Fitting a minibinder to an acidic face of a RidA protein

A protein surface rich in glutamate poses an awkward chemical problem. Its carboxylates are comfortable in water, and a binder that covers them has to compensate for the water it displaces. The target here, a bacterial RidA family protein, presented such a site: a mostly helical face with hydrophobic residues scattered among the acids.

The target sequence: MTERINISSGSPYEATVGYSRAVKVGSQVFVAGTTAPGVDAEEQAREIFERIGAGLEQAGASLSDVVRTRVFLVDIERDFDAVGAVHGEVFGEIRPACAFIGTAGLVAKDLLLEVEVDAIISE

The starting minibinder, 69 residues long: GKISKKEFRRILRKAGRPRALKALKDIKEVRLKKRTLRKKDGKRYLSYLFKAEDKKGKLRIIIISVRID

Predicted starting complex, target first:
């Protein structure tokens, strides 16, 4: 029987909305969509990947275990190159399955992107 | 470049990364791949991108920011 663990960030909204920071099922880790503050998409992306890395660490994983990324951009034409470069710095050797997707908006007006990742712990 | 586990431990402690600190005993080698000065909300940070190899040969990618002001 595969064990399921819901990993919390401590946010009070987790109970209200009904979500977890990450969900671990056996060796699989699903990290919730992550946003971060920043003056532009590059800065938000750098902070996002740091936060995702910390969330994976709580599950006993790391960014090197990531097999899938989904990057939702409010303005994909403007921001793809900058965010793609950050993605490449982090994942250039890992090369997860990846999607960059334009979206109409995110939960707050100053958020330019949101990222979710899936990881598989190989040990 | 390659960094010592002592220096890596110092950075982890400053950044408040207890799970990474606990895992350090399993780390064979750590390389600093990028260090960036970042400014956020009027505060300055050194942001580090590390690649670590554990004793089983598994790669770990670690991003850490440490406030410097």
């Amino acid at each position: 029987m595969t064990e399921r663990i819901n990993i919390s960030s401590g946010s009070p909204y987790e109970a209200t909305v009904g979500y977890s920071r990450a969900v671990k099922v056996g060796s699989q880790v699903f990290v919730a969509g992550t946003t971060a503050p920043g003056v532009d998409a590059e800065e938000q992306a750098r902070e996002i990947f740091e936060r995702i890395g910390a969330g994976l660490e709580q599950a006993g994983a790391s960014l090197s275990d990531v097999v899938r990324t989904r990057v939702f951009l409010v303005d994909i034409e403007r921001d793809f190159d900058a965010v793609g470069a950050v993605h490449g710095e982090v994942f250039g050797e890992i090369r997860p399955a990846c999607a960059f997707i334009g979206t109409a908006g995110l939960v707050a007006k100053d958020l330019l992107l949101e990222v979710e990742v899936d990881a598989i712990i190989s040990e | 470049g390659k960094i010592s586990k002592k220096e890596f431990r110092r950075i982890l402690r400053k950044a408040g990364r207890p799970r990474a600190l606990k895992a350090l005993k399993d780390i064979k080698e750590v390389r600093l791949k990028k260090r960036t000065l970042r400014k956020k909300d009027g505060k300055r940070y050194l942001s580090y991108l590390f690649k670590a190899e554990d004793k089983k040969g598994k790669l770990r990618i670690i991003i850490i920011s440490v406030r410097i002001d």

All structures and binding outcomes here were computed, with no measured affinities behind them. Each variant was compared with the parent sequence, the best design up to that point, and its replacements were kept only if it improved on that parent.

The first variant, Ala20Ile + Arg60His, left predicted affinity about the same. In the binder's second helix, Ile20 packed against target Glu57, where alanine had made a backbone hydrogen bond. On the third strand, histidine only grazed target Ser62 and Ser64, as arginine had.

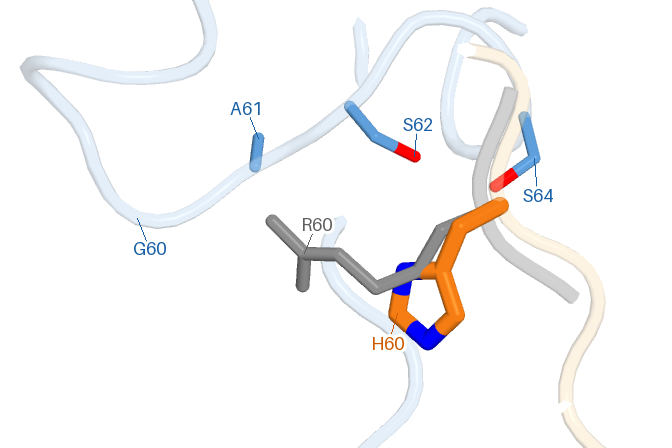
Arg60His near target Ser62 and Ser64, with the old side chain in gray, the new one in orange and target residues in blue. Only one of the repeated predictions is pictured each time, with dashes for its possible hydrogen bonds; the text goes by what most predictions agree on, which may be fewer bonds.

With Lys34Asp, on the first strand, computed binding went down. Lysine had packed against target Glu89 and formed a salt bridge with it, despite lying near the target's positive Arg46. Aspartate gave up those contacts and set a negative charge beside Glu89, probably turning attraction into repulsion.

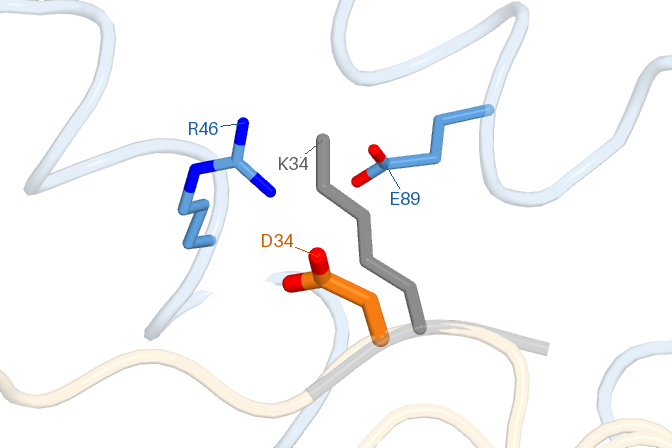
Lys34Asp with target Arg46 and Glu89.

Ile63Ser, on the third strand, decreased predicted affinity. Isoleucine had rested against target Phe49, Glu50, Leu63 and Val90, a largely hydrophobic patch. The serine variant could not be placed reliably on the target, plausibly because a small polar side chain cannot cover that surface.

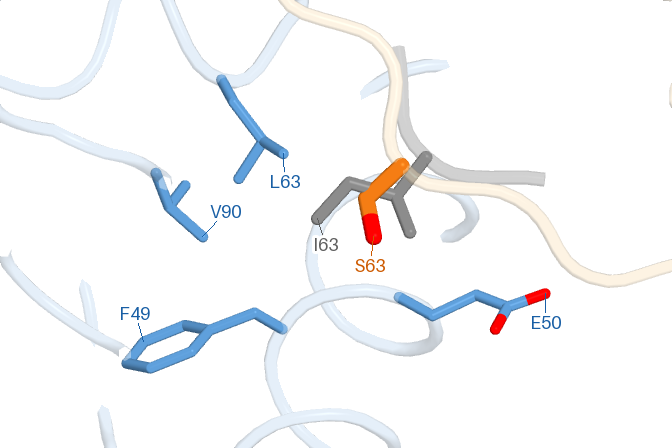
Ile63Ser with target Phe49, Glu50, Leu63 and Val90.

Lys34Tyr made little difference to computed binding. The salt bridge to target Glu89 disappeared, but tyrosine still packed against that residue and added a hydrogen bond to target Arg46. A positive charge therefore seemed dispensable here when other contacts took its place.

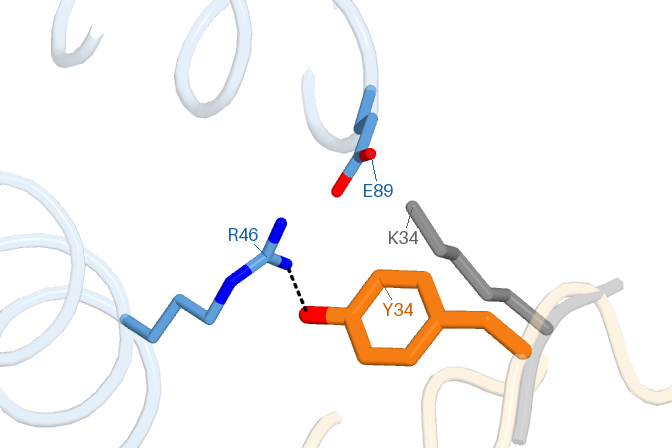
Lys34Tyr beside target Arg46 and Glu89.

Predicted affinity held steady with Arg19Thr, in the second helix. Arginine had lain against target Glu57 and Gln58, while the shorter threonine reached only Glu57. The Gln58 contact apparently contributed little.

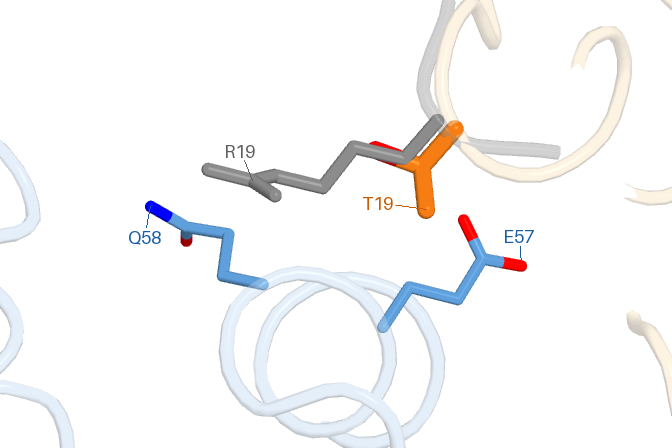
Arg19Thr with target Glu57 and Gln58.

The loop replacement Arg17His left computed binding essentially unchanged. A salt bridge with target Glu57 gave way to a glancing contact. Ion pairs exposed to water often bring little net benefit, which may explain the tolerance.

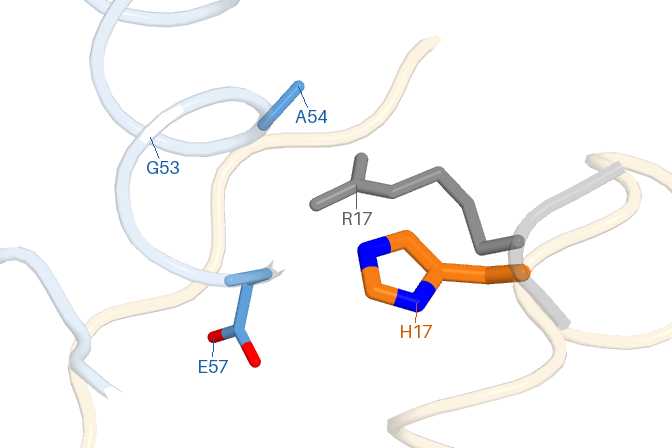
Arg17His near target Gly53, Ala54 and Glu57.

Ala20Ser had no clear effect on predicted affinity. Serine preserved the backbone hydrogen bond to target Glu57 and added another through its hydroxyl. The new bond may merely have replaced one made with water.

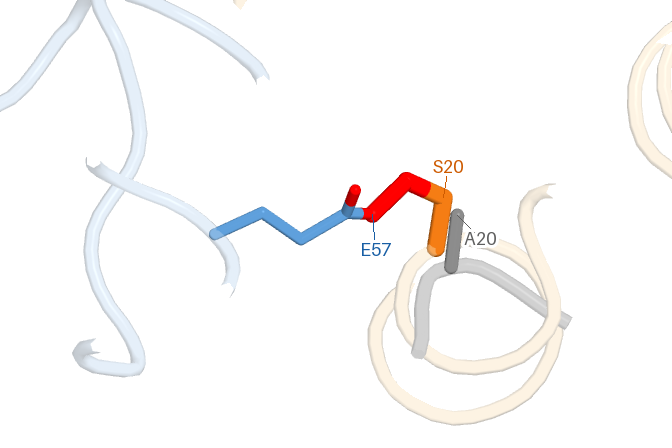
Ala20Ser beside target Glu57.

Computed binding fell with Arg38Asn, on the first strand. Arginine had formed salt bridges with target Glu43, Glu47 and Glu50, hydrogen bonded to the Glu43 backbone and packed against Arg46. Asparagine made no lasting contact, presumably lacking both the reach and the charge to engage this acidic cluster.

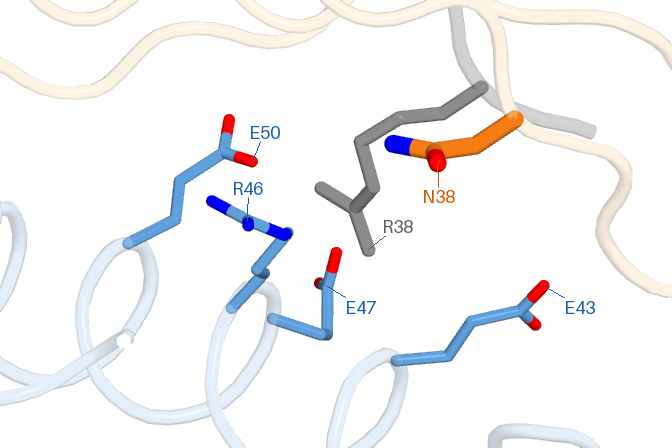
Arg38Asn with target Glu43, Arg46, Glu47 and Glu50.

Leu24Tyr, in the second helix, increased predicted affinity. Leucine had made no consistent contact, whereas tyrosine packed against target Glu57 and hydrogen bonded to it. Binder Arg17 also gained packing against target Ala54. A longer side chain with a polar tip seemed to span a gap, and Tyr24 entered the parent sequence.

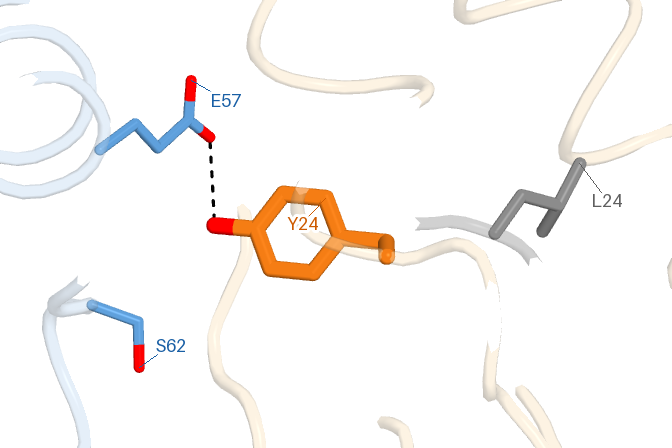
Leu24Tyr with target Glu57 and Ser62.

With Thr36Tyr, on the first strand, computed binding went up. Threonine had not engaged the target, but tyrosine lay against target Arg46. Aromatic rings pair well with arginine, and this probably outweighed what binder Arg38 lost: its own packing against Arg46 and its hydrogen bond to the target's Glu43 backbone. Tyr36 was carried forward alongside Tyr24.

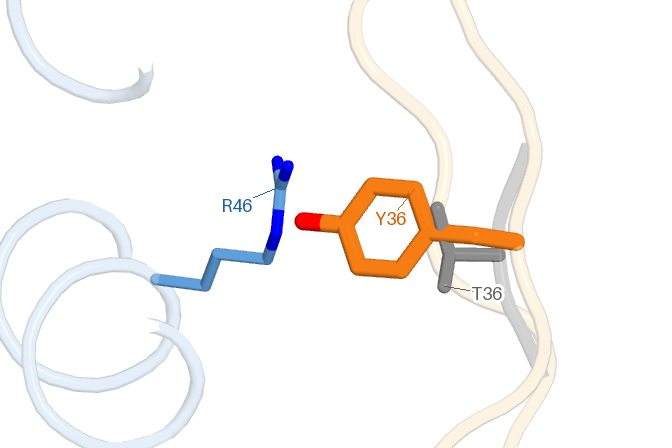
Thr36Tyr beside target Arg46.

Gly16Lys left predicted affinity where it was. Neither residue at this loop position made a persistent contact, suggesting that extra positive charge did little without a partner within reach.

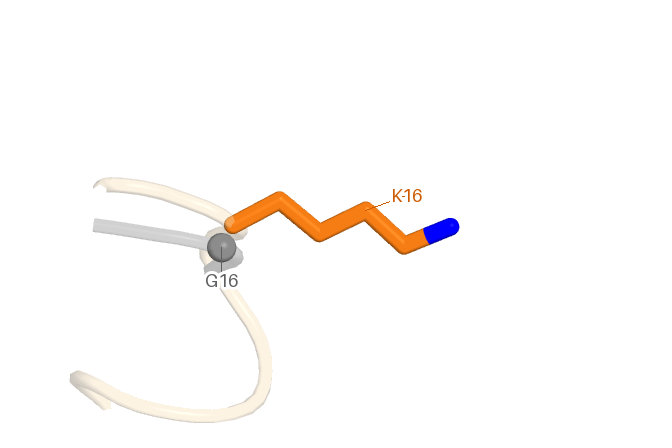
Gly16Lys, with no target residue close enough to be drawn.

Arg19Leu + Ile63Arg decreased predicted affinity sharply. In the parent sequence, Arg19 had touched target Gln58 and Ile63 had covered the hydrophobic patch around target Phe49, but the variant had no dependable bound arrangement. Placing a charge on that patch was the likelier cause, given the earlier single replacements at these positions, although the pair was not separated.

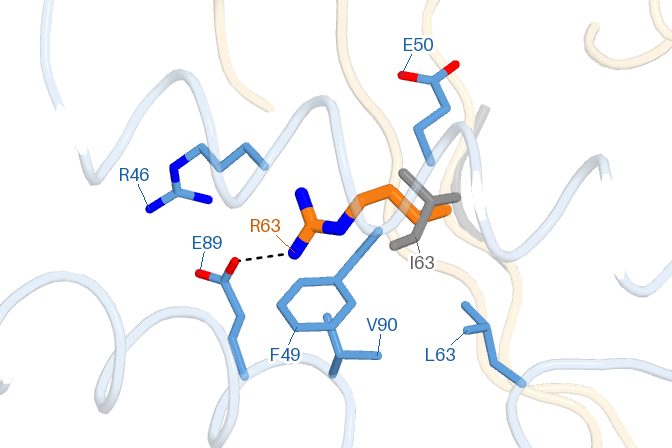
Ile63Arg among target Arg46, Phe49, Glu50, Leu63, Glu89 and Val90.

For Ile61Asn + Ile64Met, both on the third strand, computed binding went down. Ile61 had packed against target Leu63, Val90 and Ile94. Asparagine retained only the Ile94 packing, while forming hydrogen bonds with target Ser64 and the Val90 backbone. Binder position 64 only skimmed the target before and after, so lost hydrophobic contact at 61 was the more plausible explanation.

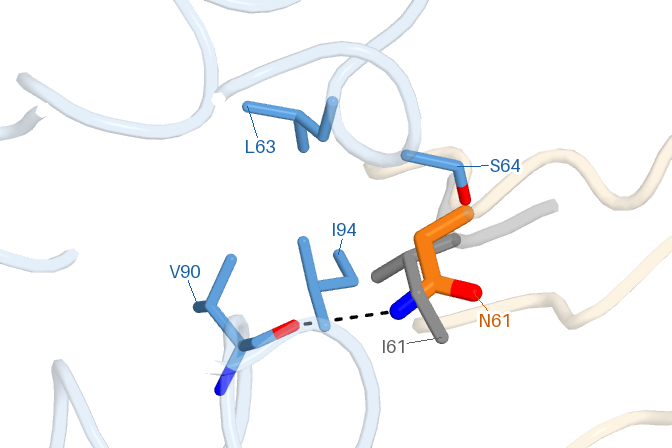
Ile61Asn with target Leu63, Ser64, Val90 and Ile94.

Predicted affinity increased with Lys51His + Ala52Val, on the second strand, and both joined the parent sequence. Histidine kept lysine's packing against target Glu93 without the salt bridge, which binder Lys33 now supplied. Position 52 had no stable target contact as either residue. Elsewhere, binder Ala20 regained its backbone hydrogen bond to target Glu57 and Arg38 its packing against target Arg46, while Tyr24 lost its contacts with target Glu57 and Ser62. The interface seemed to have resettled, and neither replacement could be credited alone.

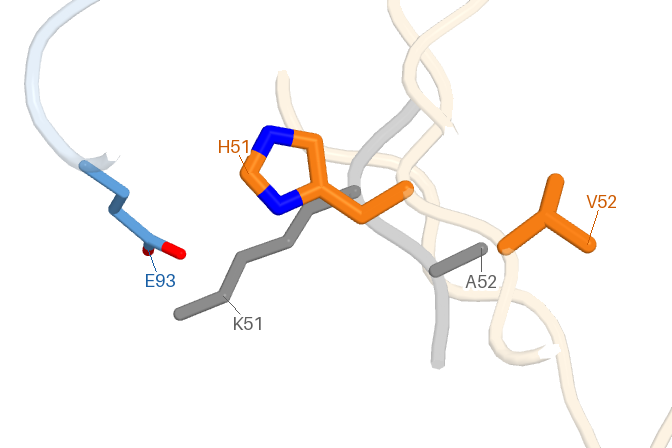
Lys51His + Ala52Val with target Glu93.

Arg19Met + Ser65Val sent computed binding down steeply. On the third strand, Ser65 had hydrogen bonded to target Glu50 through both backbone and side chain, while valine only packed against it. Met19 lost contact with target Gln58, and the salt bridge from binder Lys58 to target Asp65 also went. Covering the Glu50 carboxylate while removing its hydrogen bonds was probably costly, though that change was never tested alone.

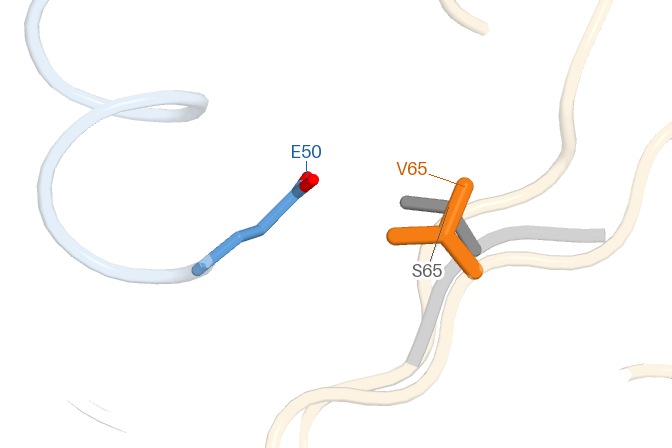
Ser65Val beside target Glu50.

Arg19Lys + Ile63Phe produced a large decrease in predicted affinity. Lys19 lost the contact with target Gln58. Phenylalanine still met target Phe49 and Glu50 but exchanged Leu63 for Arg46, and binder Lys58 and Arg60 lost their salt bridges to target Asp65. The bulky ring may have fitted poorly and shifted the strand, although a contribution from Lys19 could not be excluded.

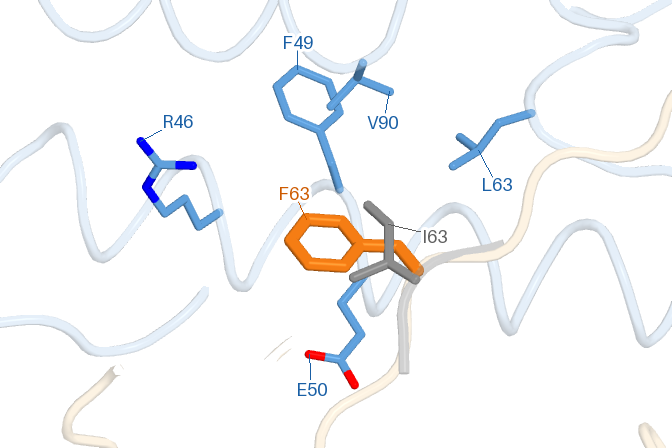
Ile63Phe with target Arg46, Phe49, Glu50, Leu63 and Val90.

With Arg17Trp + Leu49Val, computed binding dropped far below that of the parent sequence. Tryptophan traded the salt bridge with target Glu57 for packing against Ala54 and Glu57, and nearby binder Arg19 and Ala20 lost their contacts. Position 49, on the second strand, was marginal to the interface as either residue. Since histidine had been tolerated at 17, the missing salt bridge seemed an insufficient cause, and the contacts did not fully explain so large a drop.

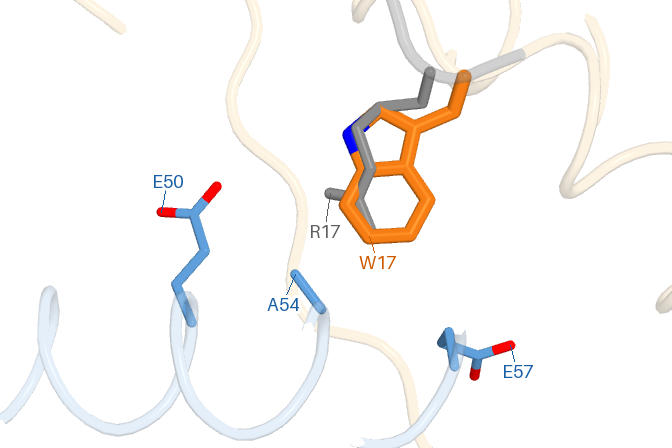
Arg17Trp near target Glu50, Ala54 and Glu57.

The best design overall carried Leu24Tyr + Thr36Tyr + Lys51His + Ala52Val. Its predicted affinity was far above that of the starting minibinder, and its interface was modelled with confidence.

The final sequence: GKISKKEFRRILRKAGRPRALKAYKDIKEVRLKKRYLRKKDGKRYLSYLFHVEDKKGKLRIIIISVRID

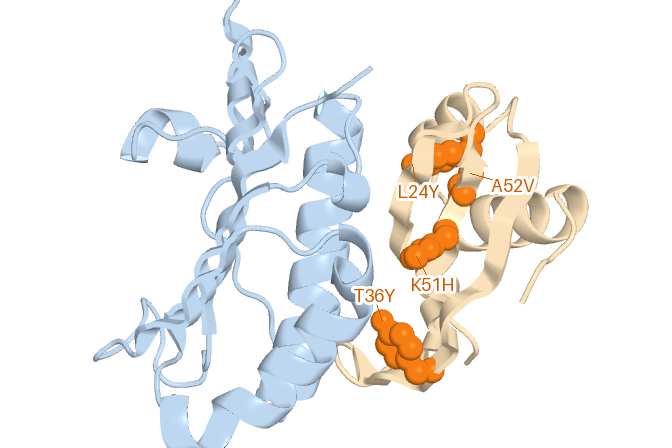
The final complex, with the target in pale blue, the binder in pale orange and side chains that differ from the start as orange spheres.

Against this target, the predictions favored a hydrophobic center on the binder's third strand. Ile61 lay against target Leu63 and Ile94, and Ile63 against target Phe49, Glu50 and Leu63, with the small hydrogen bond donor Ser65 meeting Glu50. Around that center they favored long, positive side chains aimed at particular acids, most clearly Arg38 at target Glu47 and Glu50. Binder Lys33, Lys40, Lys58 and Arg60 also formed salt bridges in the final model, though the worth of those bridges was not isolated.

At the edges, the predictions favored tyrosine at binder position 36, against target Arg46, and at 24, although that residue's contacts did not persist, along with the His51 and Val52 pair. Positions 16, 17, 19 and 20 tolerated the single replacements tried. The results argued against an acid at 34, a short neutral residue at 38 and a small polar one at 63. Less directly, the paired replacements cautioned against charge or aromatic bulk at 63, a polar residue at 61, loss of the hydroxyl at 65, and Trp17 combined with Val49.